The nanobody covered a largely helical surface of the sporulation transcriptional regulator SpoIIID, where glutamates and asparagines lay among hydrophobic side chains. All structures here were computed, and every gain or loss in binding was a prediction that no measurement confirmed.

Target sequence: MKDYIEERVIEISNYIIETGATVRDAAKVFKVSKSTVHKDVSERLLKINPTLWKEVKKVLEQNKAERHIRGGRATRNKYKAKRQEEINRIKAE

Starting nanobody: QVQLQESGGGLVQPGGSLRLSCAASGFSFSSSSMYWVRQAPEKGLEWVSTIYTRADPPYYKDSVKGRFTVSRDNAKNTLYLQMNSLKPEDAAQYYCAKNVIIYSGGRVEADSRGQGTQVTVSS

The predicted pose of the binder on its target:
Amino acid sequence: MKDYIEERVIEISNYIIETGATVRDAAKVFKVSKSTVHKDVSERLLKINPTLWKEVKKVLEQNKAERHIRGGRATRNKYKAKRQEEINRIKAE
Amino acid sequence: QVQLQESGGGLVQPGGSLRLSCAASGFSFSSSSMYWVRQAPEKGLEWVSTIYTRADPPYYKDSVKGRFTVSRDNAKNTLYLQMNSLKPEDAAQYYCAKNVIIYSGGRVEADSRGQGTQVTVSS
Repeated sequence: MKDYIEERVIEISNYIIETGATVRDAAKVFKVSKSTVHKDVSERLLKINPTLWKEVKKVLEQNKAERHIRGGRATRNKYKAKRQEEINRIKAE
Repeated sequence: QVQLQESGGGLVQPGGSLRLSCAASGFSFSSSSMYWVRQAPEKGLEWVSTIYTRADPPYYKDSVKGRFTVSRDNAKNTLYLQMNSLKPEDAAQYYCAKNVIIYSGGRVEADSRGQGTQVTVSS
């Protein structure tokens, strides 16, 4: 029942942690939509395991920064994006 | 009910090889990502390798890349780990697992695992 959704959430999370995958990459691998992956690793993962949610969020933030600077690594753009997401998370608390 | 049974461990010399097997039942093996994890004495559980349902290739802890190969036979519900060029630091109890949580740095939590099989590498 709901156990298979929790399993999928954790499997997608592990995949992102292990490989550094994007949401799009994970959606292809797990044969679900990008919106399903996003919901899995945001809302659902936060409810299941907040510690893992933080780690997955770091990877996804790095991917956003690297997409902007293809081949580049953590830069000042990464810090700007991370700052905005931290503000949003604080408001959600 | 998930059941996992590891076998194929043993004592080898450095540079030797072992092939671990994991018999699985009680869940849909072919639709589950499967993991190998290990635990050395007085240490926590450590991730070794993952084989995904649809991802290619499997993924490995850096220290075992090129030496270990994970594979699966969905018709036999069996997971394998071929371990070559074994080193003393590979000595551990090896578990196959389902529902593994992997944290940065390779630390894991694995509630659905078997009894394990011991790999000992003597010098």

At the start, binder Y35 and the backbone of CDR3 residues V100 and I102 hydrogen-bonded to target N14. Binder W47, T50, Y52 and Y59 gathered around target E18, and binder K98 formed a salt bridge with target E7. Further along CDR3, I101 rested on target L52, while Y103 and S104 met the patch around target N49, T51 and E55. Each mutant was made from the best design so far and compared with it.

The first mutant, R54M/Y103P, changed a CDR2 arginine that grazed target V29 and the CDR3 tyrosine that hydrogen-bonded to target N49 and lay against T51 and E55. Predicted affinity decreased, and the binder could not be placed reliably. Proline removes the aromatic ring and restricts the backbone, which made it the likelier cause, though the two changes were not separated.

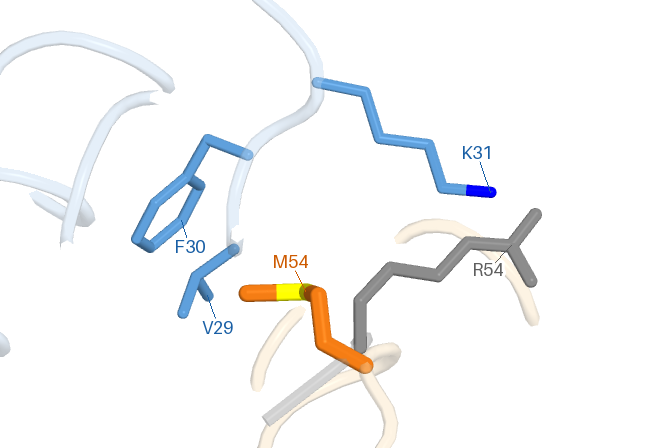
R54M superimposed on the earlier pose near target V29, F30 and K31, with the old side chain gray, the new one orange and target residues blue. In every panel, a dashed line is a polar contact in that particular model; the description keeps to bonds found in a majority of the models.

S33Y/Y59N/I102S involved all three loops. Binder S33 had touched target E11, Y59 had bonded to the backbone of target E18 and leaned on E18 and T19, and I102 had lain against target N14 and E18. The modelled interaction got much weaker, with no dependable pose. Crowding at position 33 or lost packing at the other two could each have contributed.

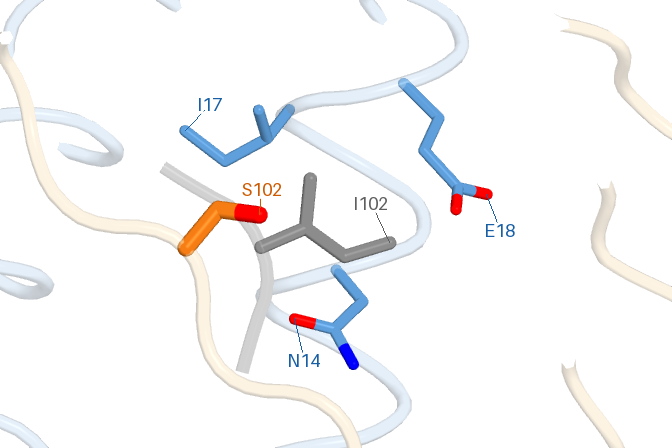
I102S superimposed on the earlier pose beside target N14, I17 and E18.

T53K/R54H altered neighbors in CDR2, where T53 had no lasting contact and R54 only brushed target V29. Predicted affinity increased, and both changes were carried forward. In a shifted pose, K53 formed a salt bridge with target E11 and H54 settled against V29, while binder A55 left V29 and binder S104 kept only its backbone bond to target E55. The new charge pair and the closer packing at position 54 may both have helped.

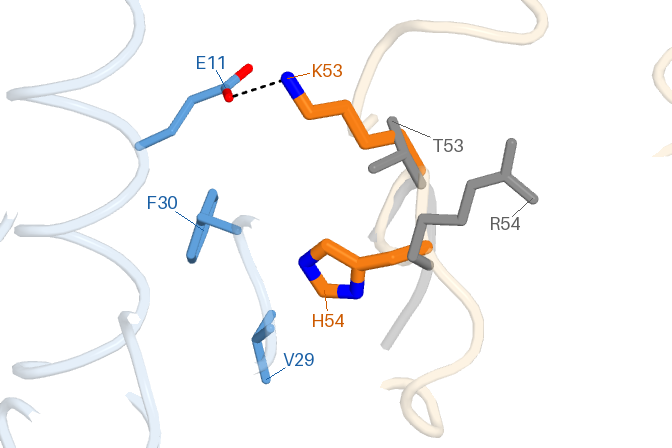
T53K and R54H with target E11, V29 and F30, the old binder overlaid on the new pose.

I102P/Y103F/S104P replaced three consecutive CDR3 residues. The backbones of I102 and S104 had bonded to target N14 and E55, respectively, and Y103 had bonded to target N49 while covering T51, L52 and E55. The combination was computed to be highly unfavorable and gave no trustworthy pose. Proline lacks a backbone NH, so two of them probably disrupted the loop's bonding and shape, masking any effect of removing the tyrosine hydroxyl.

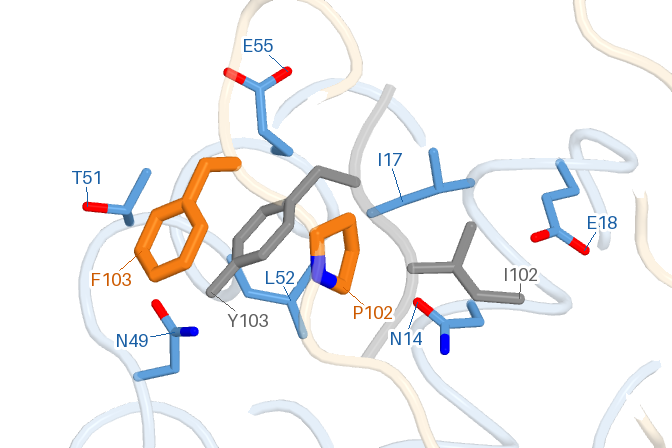
I102P and Y103F among target N14, I17, E18, N49, T51, L52 and E55.

Y103L changed only the tyrosine that joined target N49, T51, L52 and E55. The modelled interaction got weaker. Leucine retained just the T51 contact, and binder S104 lost its backbone bond to target E55, although binder Y59 gained a bond to the backbone of target E18. A shorter side chain without a hydroxyl apparently could not span this patch.

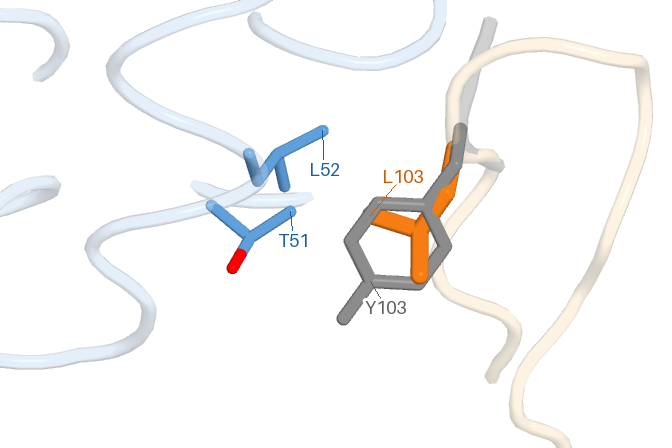
Y103L with target T51 and L52, the old binder overlaid on the new pose.

I101L swapped the CDR3 isoleucine resting on target L52 for its isomer. Predicted affinity stayed about the same, and I101 was retained. Leucine reached target I10 as well as L52 without evident benefit, suggesting that either hydrophobic shape served here.

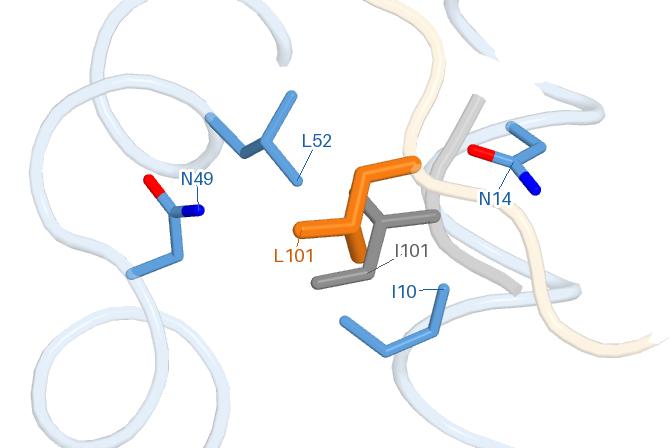
I101L near target I10, N14, N49 and L52.

In K98G/I102F, the CDR3 residues changed were the lysine paired with target E7 and the isoleucine lying on target N14 and E18. Predicted affinity decreased sharply, and no reliable arrangement of the complex emerged. Glycine could not supply the salt bridge and may have loosened the base of the loop, while phenylalanine may have been too bulky beside N14.

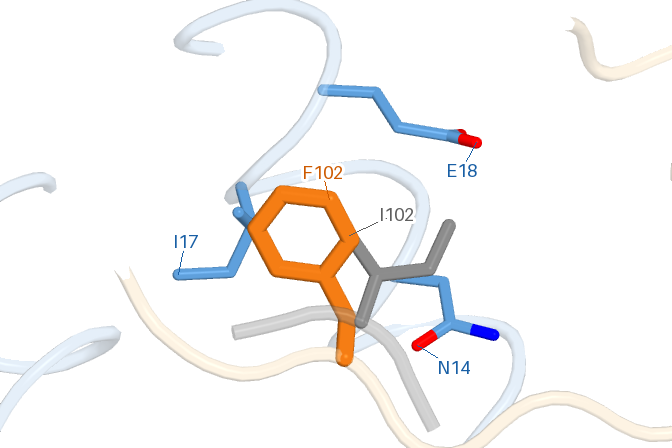
I102F superimposed on the earlier pose beside target N14, I17 and E18.

Next came T50Y/S104K/D111H. In CDR2, T50 had touched and hydrogen-bonded to target E18; in CDR3, S104 had made its backbone bond to target E55, and D111 a salt bridge with target K2. The modelled interaction got stronger, making this the best design so far. The pose shifted, with K104 keeping the backbone bond and now lying against E55, Y50 only skimming target Y15 and E18, and H111 making no steady contact. Binder S33 gained a hydrogen bond to target E11, while binder Y52 lost its bond to E18 and binder K53 its salt bridge. A long, positive side chain beside the acidic E55 plausibly helped, but no single change could be credited.

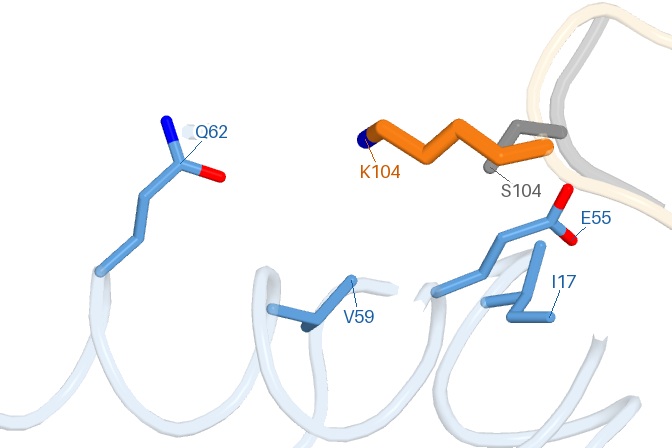
S104K with target I17, E55, V59 and Q62.

A55V/P57I/Y103I combined changes at two CDR2 positions lacking stable contacts with one at the tyrosine on target N49, T51, L52 and E55. It was computed to be very unfavorable, and the binder's placement became uncertain. Loss of the tyrosine's contacts was the simplest explanation, although replacing P57 could also have reshaped CDR2.

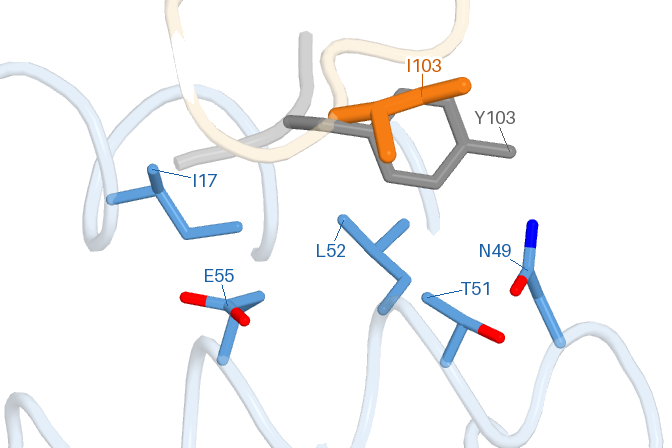
Y103I with target I17, N49, T51, L52 and E55.

Y103L was then made in this newer background, where the tyrosine still bonded to target N49 and covered T51, L52 and E55. Predicted affinity decreased steeply, and this time no credible pose was found. The shifted binder may have depended more heavily on the tyrosine than the earlier design had.

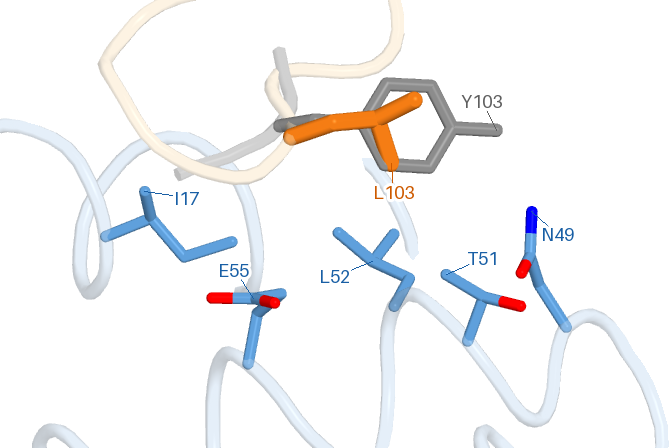
Y103L beside target I17, N49, T51, L52 and E55.

Y50F/I102L changed the CDR2 tyrosine at the edge of target Y15 and E18 and the CDR3 isoleucine on target N14. The modelled interaction was essentially unchanged, and neither change was kept. F50 had no persistent contact, while L102 preserved both the packing and the backbone bond at N14. The hydroxyl at position 50 seemed to contribute little in this pose.

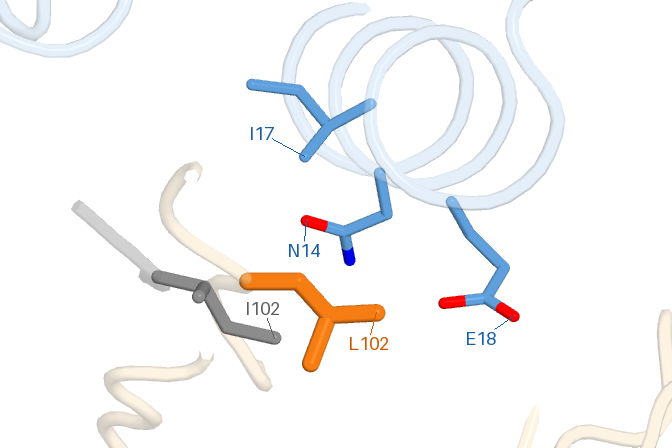
I102L near target N14, I17 and E18.

I102L alone isolated the change at the residue that touched target N14 and bonded to it through the backbone. It was computed to be about neutral, so isoleucine stayed. Leucine again reproduced both contacts, probably because a side chain of the same size and similar hydrophobicity left the backbone in place.

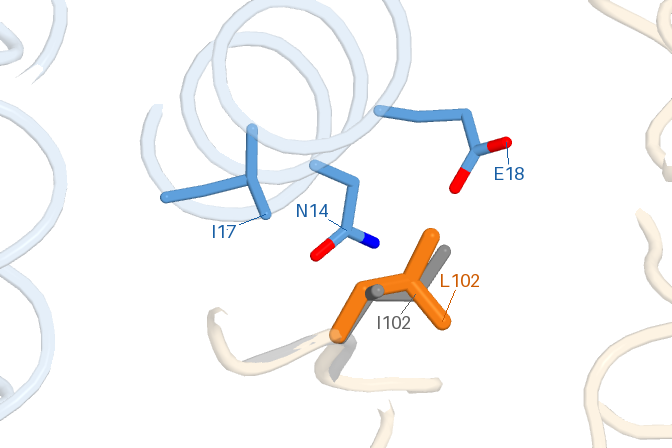
I102L with target N14, I17 and E18.

Y103I, now on its own, replaced the ring that lay across target T51, L52 and E55 and bonded to N49. The modelled interaction got far weaker, leaving no well-defined pose. This change therefore sufficed for a large predicted loss without the CDR2 changes that had accompanied it before. Like leucine, isoleucine presumably lacked the reach, flat face and hydroxyl that suited the site.

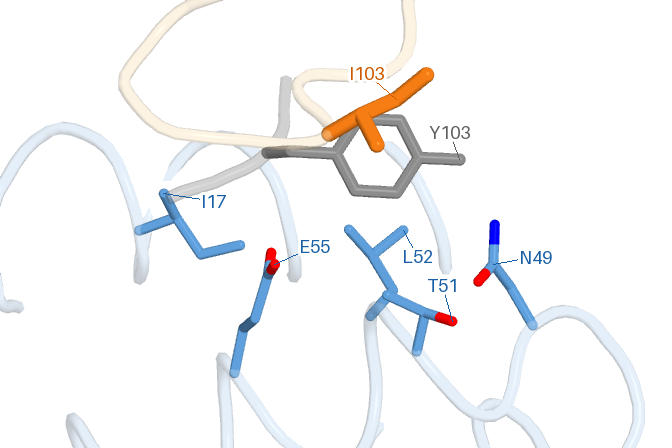
Y103I superimposed on the earlier pose among target I17, N49, T51, L52 and E55.

K104Y changed the CDR3 lysine that lay against target E55 and bonded to it through the backbone. Predicted affinity increased greatly, and the change was carried forward. Y104 kept both E55 contacts, packed against target Y79, R83 and E86, and added a backbone bond to R83. Binder Y103 also gained a backbone bond to R83, and binder Y50 came to rest on target E11. The broad ring probably gave the target's C-terminal helix a surface to settle on, extending the interface.

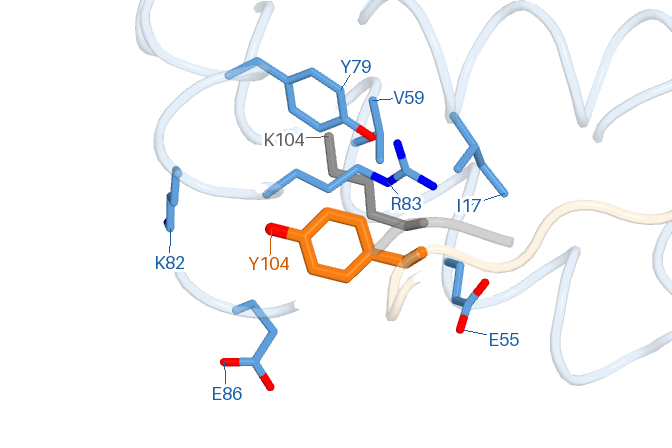
K104Y with target I17, E55, V59, Y79, K82, R83 and E86, the old binder overlaid on the new pose.

G105L added a side chain to the next CDR3 residue, which had been in faint contact with target I87 and I90. Predicted affinity hardly moved, and glycine remained. L105 touched target E86, and binder Y104 gained a hydrogen bond to that glutamate. The contacts did not explain why these additions brought no benefit.

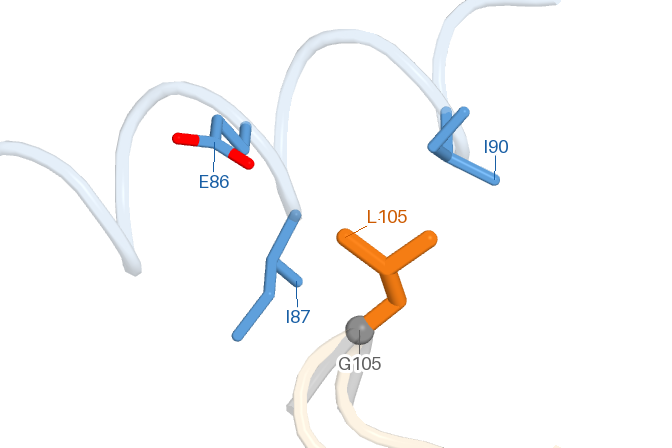
G105L near target E86, I87 and I90.

S33T/I102L/Y104R changed a CDR1 serine that grazed target E11, the isoleucine on target N14, and the tyrosine between target E55, Y79, R83 and E86. The set was computed to be strongly unfavorable. T33 touched and bonded to E11, and L102 kept the N14 contacts; binder W47 gained a bond to target E18, while binder Y50 lost its packing on E11. R104 retained both backbone bonds but packed only against target I17 and E55. Since I102L alone had been neutral, lost packing on the C-terminal helix was the likeliest cause, though S33T could not be excluded.

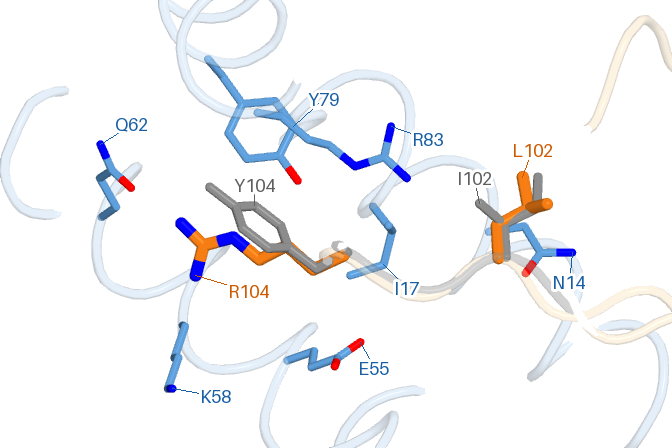
Y104R and I102L with target N14, I17, E55, K58, Q62, Y79 and R83.

Y50T/K53T/Y104P restored two starting CDR2 residues and put proline in CDR3. Y50 had touched and hydrogen-bonded to target E11, K53 had no steady partner, and Y104 had linked target E55 with Y79, R83 and E86. The modelled interaction got much weaker. In a shifted pose, binder T50 and W47 bonded to target E18, binder S33 and Y52 met target E11 and Y15, respectively, and T53 remained free. P104 touched target I17 and E55 but made neither backbone bond, and binder Y103 lost its contacts with target T51 and R83. Release of the C-terminal helix probably mattered most, although the reversions may have contributed.

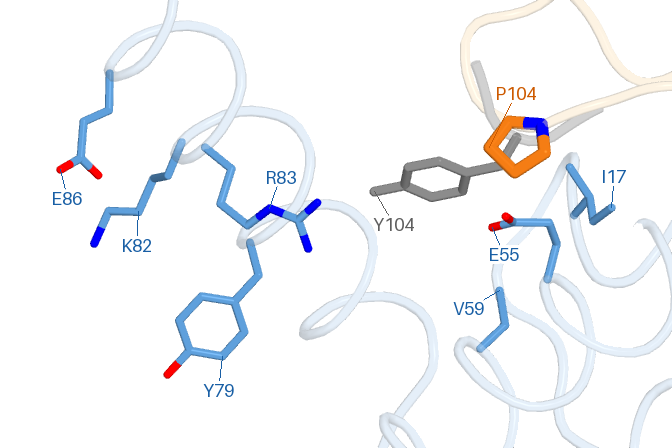
Y104P among target I17, E55, V59, Y79, K82, R83 and E86.

Y103L/A110V paired two CDR3 changes. Y103 had bonded to target N49, lain on T51 and L52 and made a backbone bond to R83, whereas A110 had no regular contact. Predicted affinity decreased. L103 kept only the backbone bond, and V110 found no steady partner. As with the earlier leucine mutants, the missing tyrosine contacts were the probable reason.

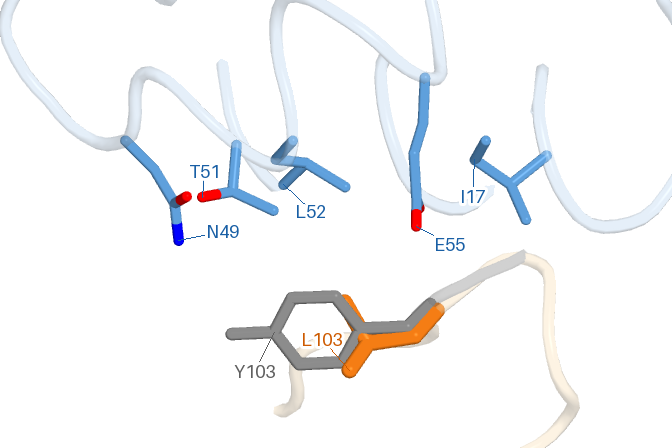
Y103L among target I17, N49, T51, L52 and E55.

The best design overall was the one produced by K104Y. It carried T50Y/T53K/R54H/S104Y/D111H relative to the start, with much higher predicted affinity and a confidently modelled interface.

Final nanobody: QVQLQESGGGLVQPGGSLRLSCAASGFSFSSSSMYWVRQAPEKGLEWVSYIYKHADPPYYKDSVKGRFTVSRDNAKNTLYLQMNSLKPEDAAQYYCAKNVIIYYGGRVEAHSRGQGTQVTVSS

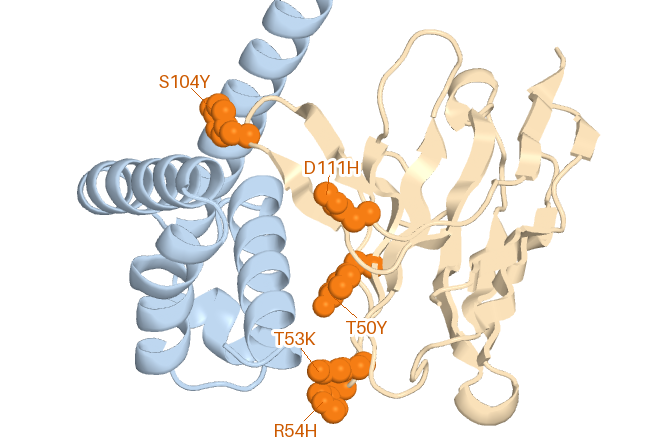
The whole final complex, with the target pale blue, the binder pale orange and the side chains that differ from the start as orange spheres.

Against this target, the predictions favored adjacent tyrosines at binder positions 103 and 104. The first bonded to target N49 and covered T51 and L52, while the second bridged target E55 and the C-terminal helix at Y79, R83 and E86. Supporting them was a CDR3 backbone able to hydrogen-bond to target N14, E55 and R83, with a medium-sized aliphatic side chain, isoleucine or leucine, at binder positions 101 and 102. The favored design also kept binder Y35 on target N14 and paired binder K98 and framework D62 with target E7 and K80, respectively, though none of these was tested alone. CDR2 tyrosines 50, 52 and 59 lay against target E11, F30 and Y15, in that order, but this loop's contacts varied with the pose and offered less firm guidance.

The predictions argued most directly against aliphatic replacements for binder Y103. On the evidence of combined changes only, they also disfavored proline at positions 102 to 104, serine or phenylalanine at 102, arginine in place of Y104, and glycine at 98. Extra contacts from leucine at 101 or 105 brought no predicted gain, so the priority was to keep both tyrosine rings seated and the backbone around them free to bond.